Student: The target is a bacterial carrier domain-containing protein: MRETNLDPAIKAIFGQVFEVRPEEITNQTRRGDLERWDSLGHLVLLEALREEFRIEIEPEQALEMETVGDVKRVVTTLLNEKDSR

The starting antibody Fv, numbered sequentially along each chain, is: VH: EVQLQESGPSLVKPSQTLSLTCSVTGDSVTSGSSSWIRKFPGNKLEYMGYIRASGGTGYHPSLKSRISITRDTSKNQYYLQLNSVTTEDTATYYCARYSLAYWGQGTSVTVSS VL: DIVLTQSPATLSVTPGDSVSLSCRASQSVYESLHWYQQKSHESPRLLIKYASILESGIPSRFSGSGSGTDFTLSINSVETEDFGMYFCQQRNYWSTTFGGGTKLEIK

Co-folded model of the target and the binder:
Amino acid sequence: MRETNLDPAIKAIFGQVFEVRPEEITNQTRRGDLERWDSLGHLVLLEALREEFRIEIEPEQALEMETVGDVKRVVTTLLNEKDSR
Amino acid sequence: EVQLQESGPSLVKPSQTLSLTCSVTGDSVTSGSSSWIRKFPGNKLEYMGYIRASGGTGYHPSLKSRISITRDTSKNQYYLQLNSVTTEDTATYYCARYSLAYWGQGTSVTVSS
Amino acid sequence: DIVLTQSPATLSVTPGDSVSLSCRASQSVYESLHWYQQKSHESPRLLIKYASILESGIPSRFSGSGSGTDFTLSINSVETEDFGMYFCQQRNYWSTTFGGGTKLEIK
Repeated sequence: MRETNLDPAIKAIFGQVFEVRPEEITNQTRRGDLERWDSLGHLVLLEALREEFRIEIEPEQALEMETVGDVKRVVTTLLNEKDSR
Repeated sequence: EVQLQESGPSLVKPSQTLSLTCSVTGDSVTSGSSSWIRKFPGNKLEYMGYIRASGGTGYHPSLKSRISITRDTSKNQYYLQLNSVTTEDTATYYCARYSLAYWGQGTSVTVSS
Repeated sequence: DIVLTQSPATLSVTPGDSVSLSCRASQSVYESLHWYQQKSHESPRLLIKYASILESGIPSRFSGSGSGTDFTLSINSVETEDFGMYFCQQRNYWSTTFGGGTKLEIK
């Protein structure tokens, strides 16, 4: 699993998608904690993650993303799979 | 492999419209964002604007009144239209995708009488 | 607008030297600062994203650091293929801007 070097990218994406400052976000921040992280916001987040990391996110993986920590975990897993190809 | 190729005129007269095409292979124009960047003489880079995978657009404020970025999904191409050009629009124009991770080779455009 | 100021404008070095290039932002861009290399007659190439994340395929002699307003690109033991222009770029929701560039040239 990758180290914490994805934190800046994930926080920047959250800030851009949900219009919050990166310091307002922790690994425990979850859906609903951010006003714009509703159903539509989640779809926008998925598109931003796919574009930034050039990864494919399956529906079940998208459902696993309940917290910022979950997003980091799923993205890290997908990047590791991509790198080993 | 994602590949991008710019095409269009190398010479445009002042007051005319500059129209450029970016041909995309190895990926769909609907899979990620598509952008135009230009490099002026003197090596200054300017981000001109984008079209998102969803089709939404955004433009540099200084260009907003005369720029348009569109795409044709059936041809897998996207386009730059810049109206009312002046000699200050002389630059090398690049297409780029996925937050500027992939770039075309660039096409040189001169605006001159 | 967020202005990115790169220094020095030109850096003359001998292959094997280690160098650092500076990019300063007029206001905080957090870690959303990216570095590109452009060699003569080539298109720009992404080197580093989000201040410190090395792009796939980029040699490990390149590294980046910084956050907020002060950022550094470092090249350990410059190789002959490294000479060219280096640009920093910030991207936020409402703007994308580039620095003026640093030319890395052979002494």

Tutor: However plausible they seem, the structures and binding effects here are all computed predictions, not measurements.

Student: The first step changes Y to K at light position 50, in CDR-L2. The tyrosine lies against target P8, A9, A12 and E52, and hydrogen-bonds to E52. What happens?

Tutor: The change is predicted to be severely damaging, and no reliable pose emerges. Lysine might pair with E52, but a thin, charged chain is probably a poor substitute for a ring covering proline and alanines. The starting design remains the running best.

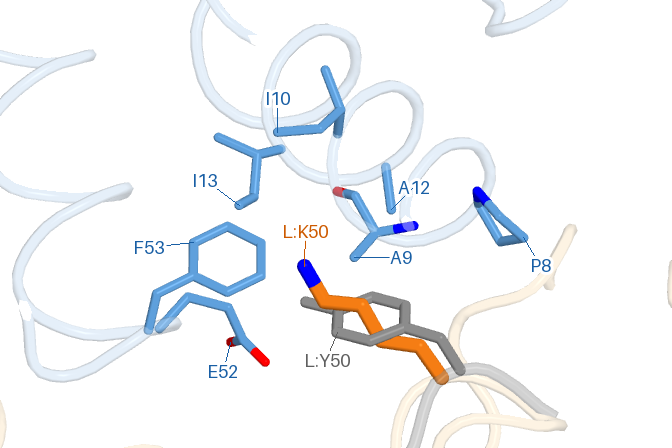
Y to K at light position 50 is overlaid on the earlier pose, with the old side chain gray, the new one orange, and target residues including P8, A9, A12 and E52 blue. In every panel, a dashed line is a polar contact in that particular model; a bond that most other predictions lack is treated as absent in the text.

Student: What about Y to F at light position 50, together with Y to D at heavy position 98? That CDR-H3 tyrosine rests against target E51 and R54.

Tutor: The pair is predicted to impair binding and is dropped. The pose is uncertain. Phenylalanine lacks the hydroxyl that bonds to target E52, and aspartate brings negative charge toward E51, but this step cannot separate their effects.

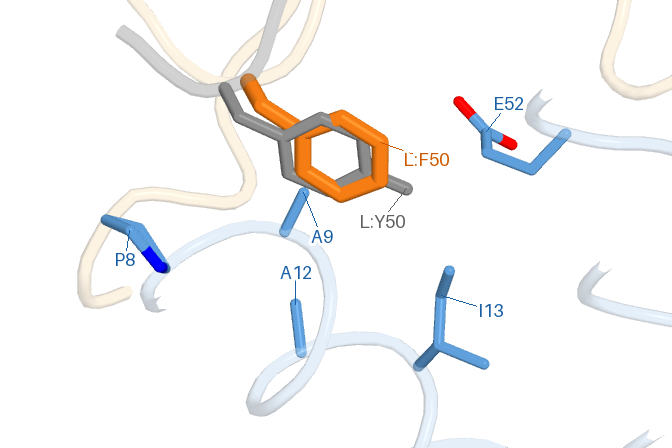
Y to F at light position 50 is shown with target P8, A9, A12, I13 and E52.

Student: Next is R to L at light position 91, in CDR-L3, where the arginine makes a backbone hydrogen bond to target Q16.

Tutor: That is predicted to be tolerated, without displacing the running best. Leucine only grazes Q16, and light Y50 loses target A12. Meanwhile, heavy A53 gains packing and a backbone hydrogen bond with target E47, and light Y30 bonds to target E23. The gains may offset the losses.

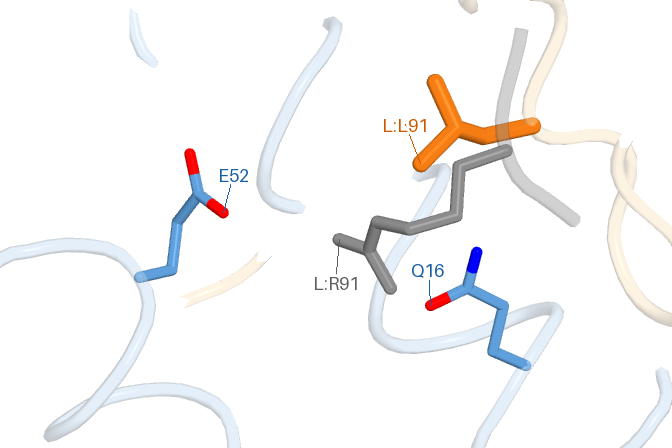
R to L at light position 91 appears beside target Q16 and E52.

Student: Suppose we combine S to N at heavy position 99 with Y to M at light position 50. The CDR-H3 serine just brushes target E51 and E52, while the tyrosine covers the patch around target A9.

Tutor: Together they are predicted to impair binding greatly, so neither is kept. There is no dependable pose to inspect. Flexible methionine may replace the ring poorly, or asparagine may crowd the glutamates.

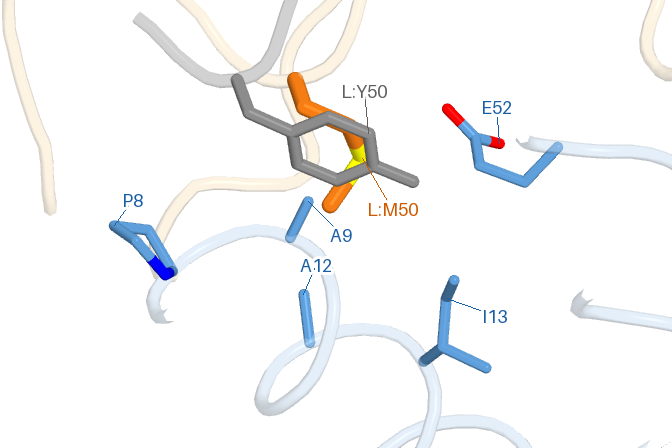
Y to M at light position 50 is drawn with target P8, A9, A12, I13 and E52.

Student: And Y to D at heavy position 98 alone, replacing the ring against target E51 and R54?

Tutor: It is predicted to be highly damaging and is discarded. The pose is unresolved, though repulsion from E51 is a reasonable guess. The earlier pair including light F50 fares less badly, which the contacts do not explain.

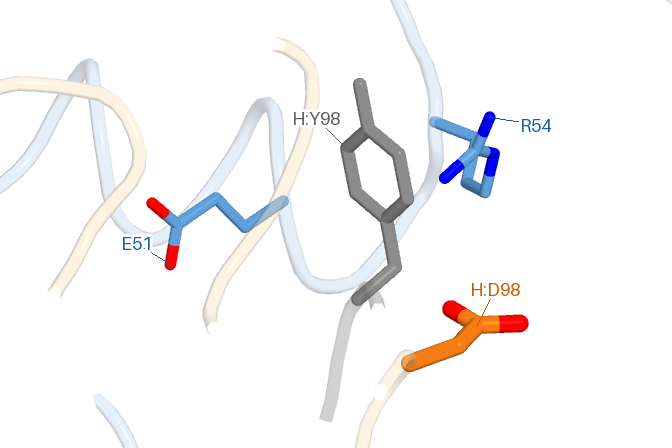
Y to D at heavy position 98 is shown near target E51 and R54.

Student: How about D to Y at heavy position 27? This CDR-H1 aspartate has no consistent contact with the target.

Tutor: This is predicted to impair binding severely, leaving the running best unchanged. No trustworthy pose results, and no lost contact accounts for it. Perhaps the change disturbs the loop that also carries heavy S33, a hydrogen-bond partner of target E51.

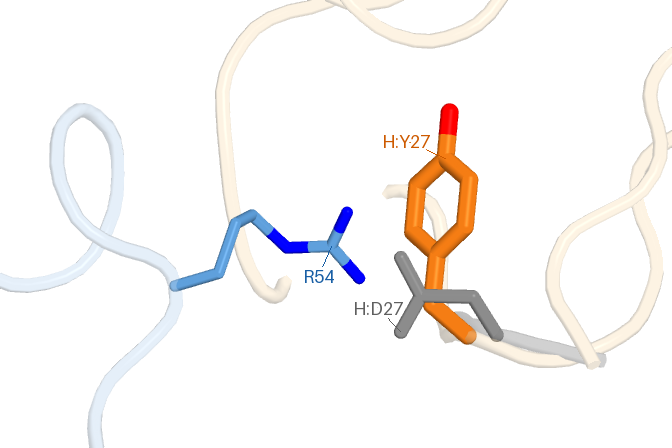
D to Y at heavy position 27 is overlaid on the earlier pose, with target R54.

Student: What does Y to R at light position 50 do, where the ring meets target P8, A9, A12 and E52?

Tutor: Arginine is predicted to be very damaging and is set aside. The binder again cannot be placed with confidence. As with lysine, the largely nonpolar patch seems to need an uncharged ring more than E52 needs an opposite charge here.

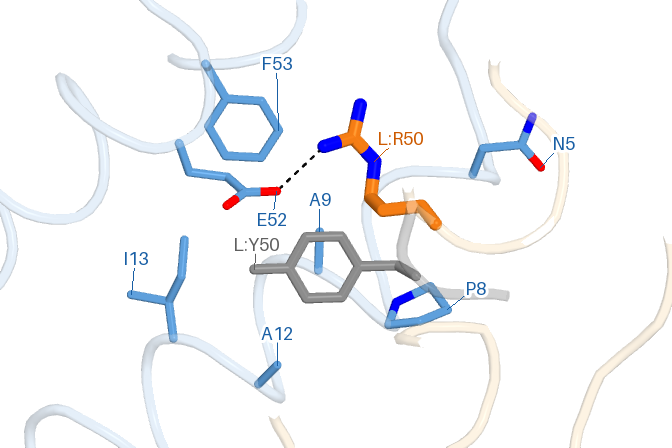
Y to R at light position 50 appears among target residues including P8, A9, A12 and E52.

Student: Now take Y to F at both heavy position 102 and light position 30. The first, in CDR-H3, touches and hydrogen-bonds to target R54. The second, in CDR-L1, sits against target P22.

Tutor: Removing both hydroxyls is predicted to be tolerated, though the running best stays. Heavy F102 still touches R54 without the bond, light F30 touches target R21 and P22, and light S32 gains a hydrogen bond to target Q16. Neither hydroxyl appears essential.

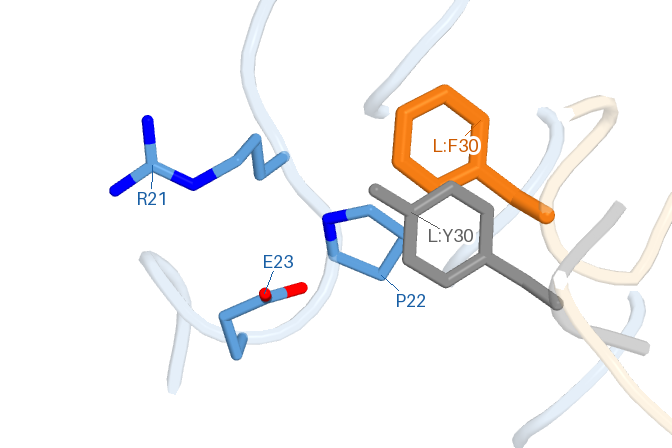
Y to F at light position 30 is shown with target R21, P22 and E23.

Student: What if that ring against target R54 is replaced, with Y to N at heavy position 102?

Tutor: The change is predicted to be neutral and is not carried forward. Asparagine hardly reaches R54, which suggests that this particular contact contributes little.

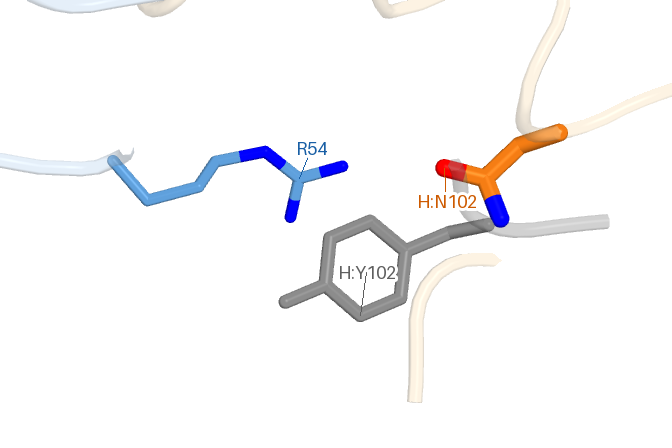
Y to N at heavy position 102 is drawn beside target R54.

Student: The next step pairs G to L at heavy position 56 with E to G at light position 31. The CDR-H2 glycine has no stable target contact, and the CDR-L1 glutamate leans on target P8.

Tutor: This pair is predicted to improve binding and becomes the running best. Heavy L56 makes no lasting contact, and light G31 scarcely meets P8. Light Y50 trades target P8 for I13, light Y30 reaches target E23, and heavy S99 hydrogen-bonds to target E52. Trimming the glutamate may let the binder settle differently, or leucine may reshape its loop, but neither can be credited alone.

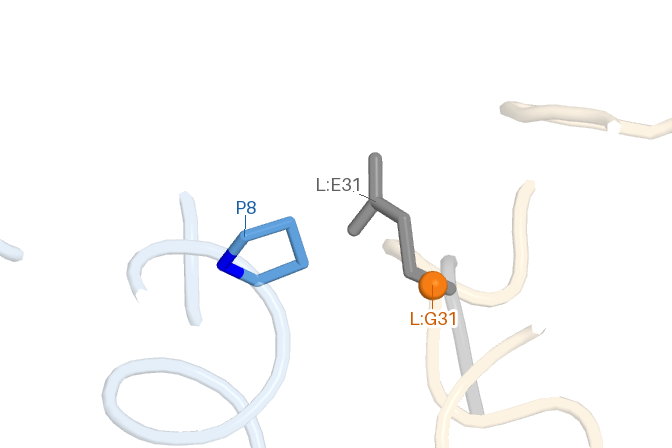
E to G at light position 31 is shown with target P8.

Student: From that design, what about Y to K at heavy position 98, whose ring now rests on target E51?

Tutor: Lysine is predicted to be tolerated, but is not adopted. It holds no regular target contact, and the binder takes a different pose, so this is no simple swap. Positive charge may suit the acidic neighborhood better than aspartate does, although the two are tried in different backgrounds.

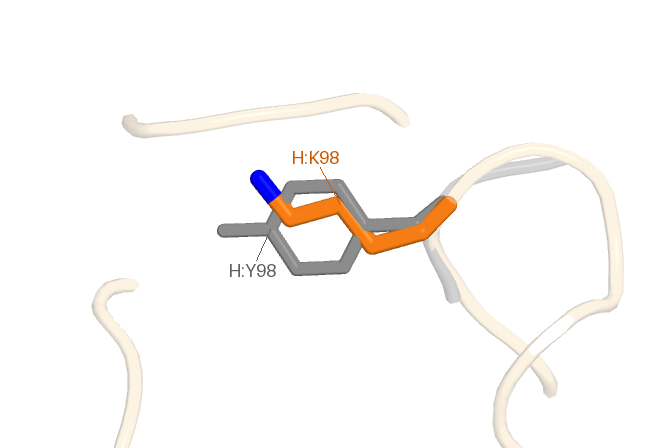
Y to K at heavy position 98 is shown with the old binder overlaid on the new pose.

Student: Then comes S to H at heavy position 33, in CDR-H1. The serine hydrogen-bonds to target E51 through both backbone and side chain.

Tutor: Histidine is predicted to be damaging, so serine stays. The backbone bond survives, but the side-chain bond gives way to packing. Heavy S99 also loses a bond to E51, light Y30 loses target E23, and light K49 comes near the similarly charged target R54. A small hydroxyl probably fits around E51 better than a bulky ring.

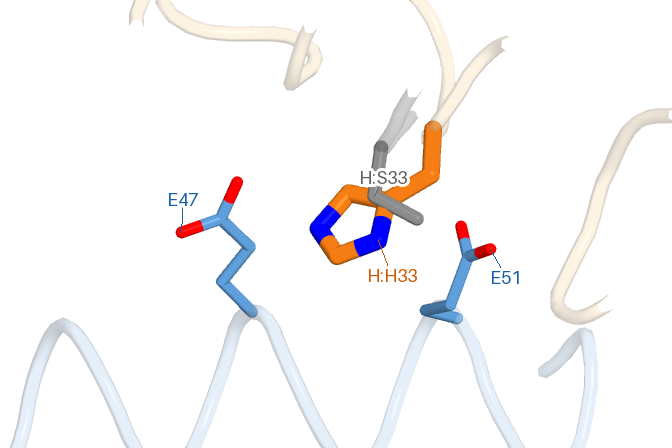
S to H at heavy position 33 appears with target E47 and E51.

Student: What follows from W to R at light position 94? This CDR-L3 tryptophan only skims target R21.

Tutor: The change is predicted to be advantageous and joins the running best. The arginine itself has no persistent target contact. Its neighbor, light Y93, leaves target Q16 and E19 to lie against G15 and hydrogen-bond to R21, while light K49 approaches the positive target R54. The benefit looks indirect, perhaps because removing the large ring lets the loop resettle.

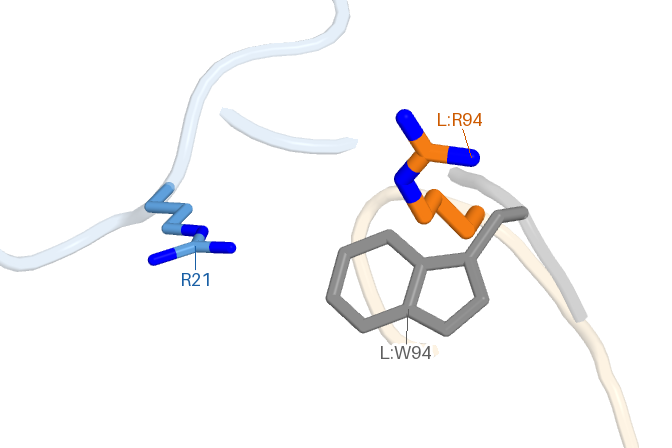
W to R at light position 94 is drawn with target R21.

Student: In the same loop, consider T to I at light position 96. The threonine makes no sustained contact with the target.

Tutor: It is predicted to impair binding, and threonine is retained. Isoleucine does not engage the target either, while light Y30 loses its packing against target E23 and light Y50 its packing against E52. The larger, nonpolar side chain may shift the surrounding loops.

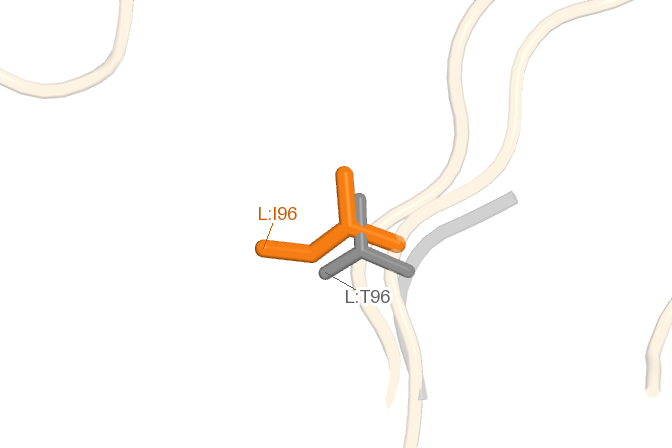
T to I at light position 96 is shown with no target residue close enough to draw.

Student: What about R to Y at light position 91? In the running best, this arginine has a salt bridge to target E52 as well as its backbone bond to Q16.

Tutor: Tyrosine is predicted to be damaging and is not kept. It lies against Q16 but makes neither interaction. Light K49 gains a salt bridge to E52 and moves away from target R54, yet both it and heavy S99 lose hydrogen bonds to E52. Arginine seems to support this network. The earlier tolerance of leucine may reflect a design in which light R91 lacks the salt bridge.

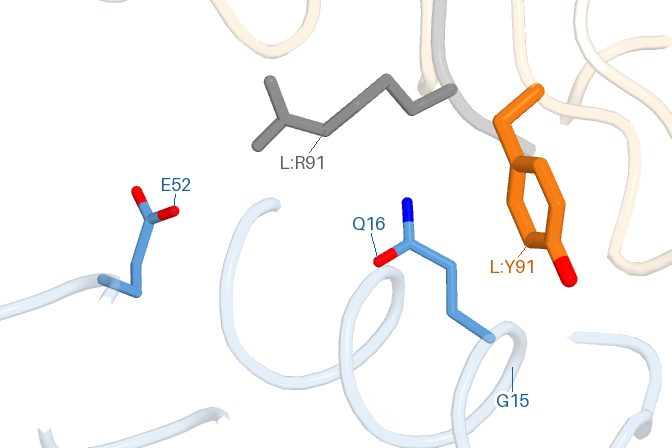
R to Y at light position 91 appears beside target G15, Q16 and E52.

Student: How does S to V at heavy position 54 fare? The serine, in CDR-H2, makes glancing contact with target V44.

Tutor: Valine is predicted to improve binding, giving a new running best. It only brushes target L40, L43, V44 and E47. However, heavy R52 gains packing and a salt bridge with E47, and heavy A53 gains a backbone hydrogen bond to it, while heavy S99 loses a backbone bond to target E51. A nonpolar side chain beside this hydrophobic patch may help seat the loop against E47.

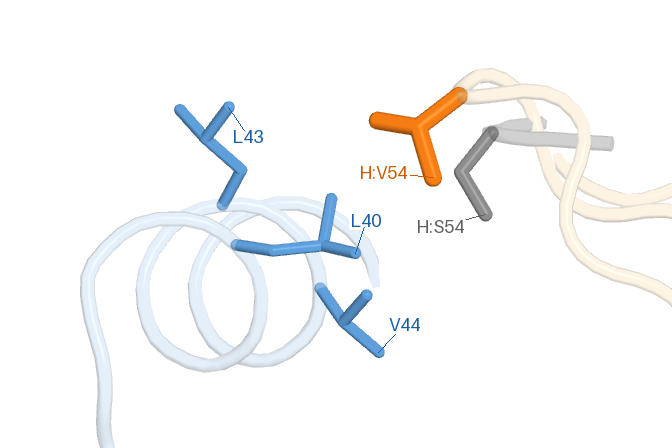
S to V at heavy position 54 is shown with target L40, L43 and V44.

Student: And next door, A to S at heavy position 53? The alanine touches target E47 and makes that backbone bond.

Tutor: Serine is predicted to be tolerated with no clear gain, so alanine remains. The backbone bond persists, and a side-chain hydrogen bond to E47 replaces the packing. It is probably an even trade, since a hydroxyl gives up bonds to water to make the new one.

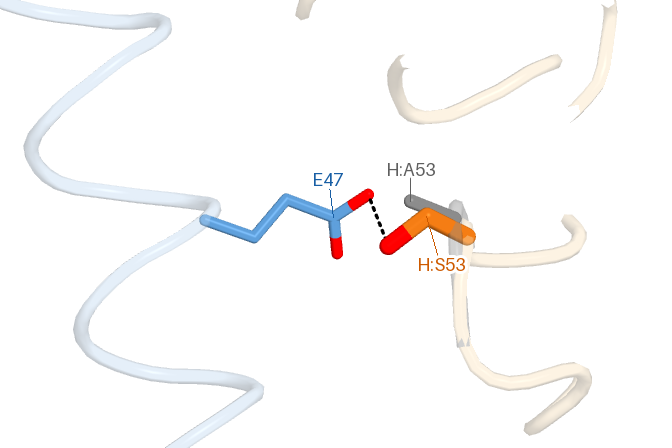
A to S at heavy position 53 is drawn beside target E47.

Student: Which design is the best overall?

Tutor: It combines S to V at heavy position 54, G to L at heavy position 56, E to G at light position 31 and W to R at light position 94. Together these are predicted to improve binding greatly over the start, with a confidently modelled interface. Its sequence is: VH: EVQLQESGPSLVKPSQTLSLTCSVTGDSVTSGSSSWIRKFPGNKLEYMGYIRAVGLTGYHPSLKSRISITRDTSKNQYYLQLNSVTTEDTATYYCARYSLAYWGQGTSVTVSS VL: DIVLTQSPATLSVTPGDSVSLSCRASQSVYGSLHWYQQKSHESPRLLIKYASILESGIPSRFSGSGSGTDFTLSINSVETEDFGMYFCQQRNYRSTTFGGGTKLEIK

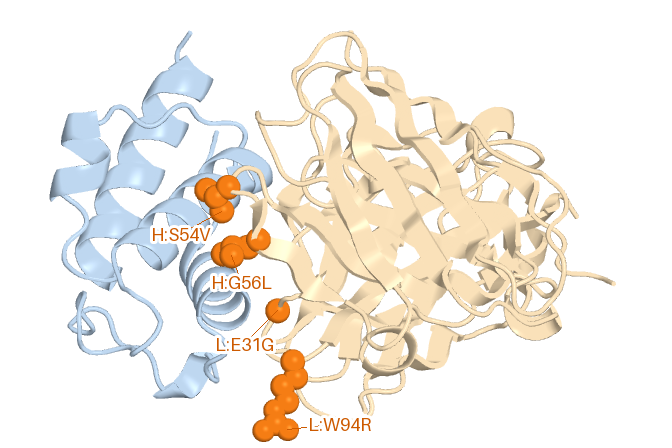
The whole final complex has the target in pale blue and the binder in pale orange, with side chains that differ from the start as orange spheres.

Student: So what does this target want from a binder?

Tutor: The predictions favor hydrogen-bond donors and well-placed positive charges along the target's helical glutamates. Target E47 takes heavy R52 and the backbone of heavy A53. Target E51 takes the small hydroxyls of heavy S33 and S99, with heavy Y98 alongside. Target E52 takes light R91, Y50 and K49, plus heavy S99. Nearby, target R54 pairs with light E55, while its other partner, heavy Y102, appears replaceable.

They also favor nonpolar cover around that polar core: tyrosine at light position 50 over target A9, A12 and I13, a ring at light position 30 against P22, and light Y93 across G15 and E19 to R21. Hydrophobic heavy V54 and L56 suit the patch around target L40, which L56 touches in the final model. Light G31 and R94 belong to the favored design despite little direct contact.

The predictions argue against a positive side chain at light position 50, aspartate at heavy position 98, bulk at heavy position 33, and losing light R91 once it bridges to target E52. They also disfavor tyrosine at heavy position 27 and isoleucine at light position 96, so a residue that does not contact the target is not necessarily free to change.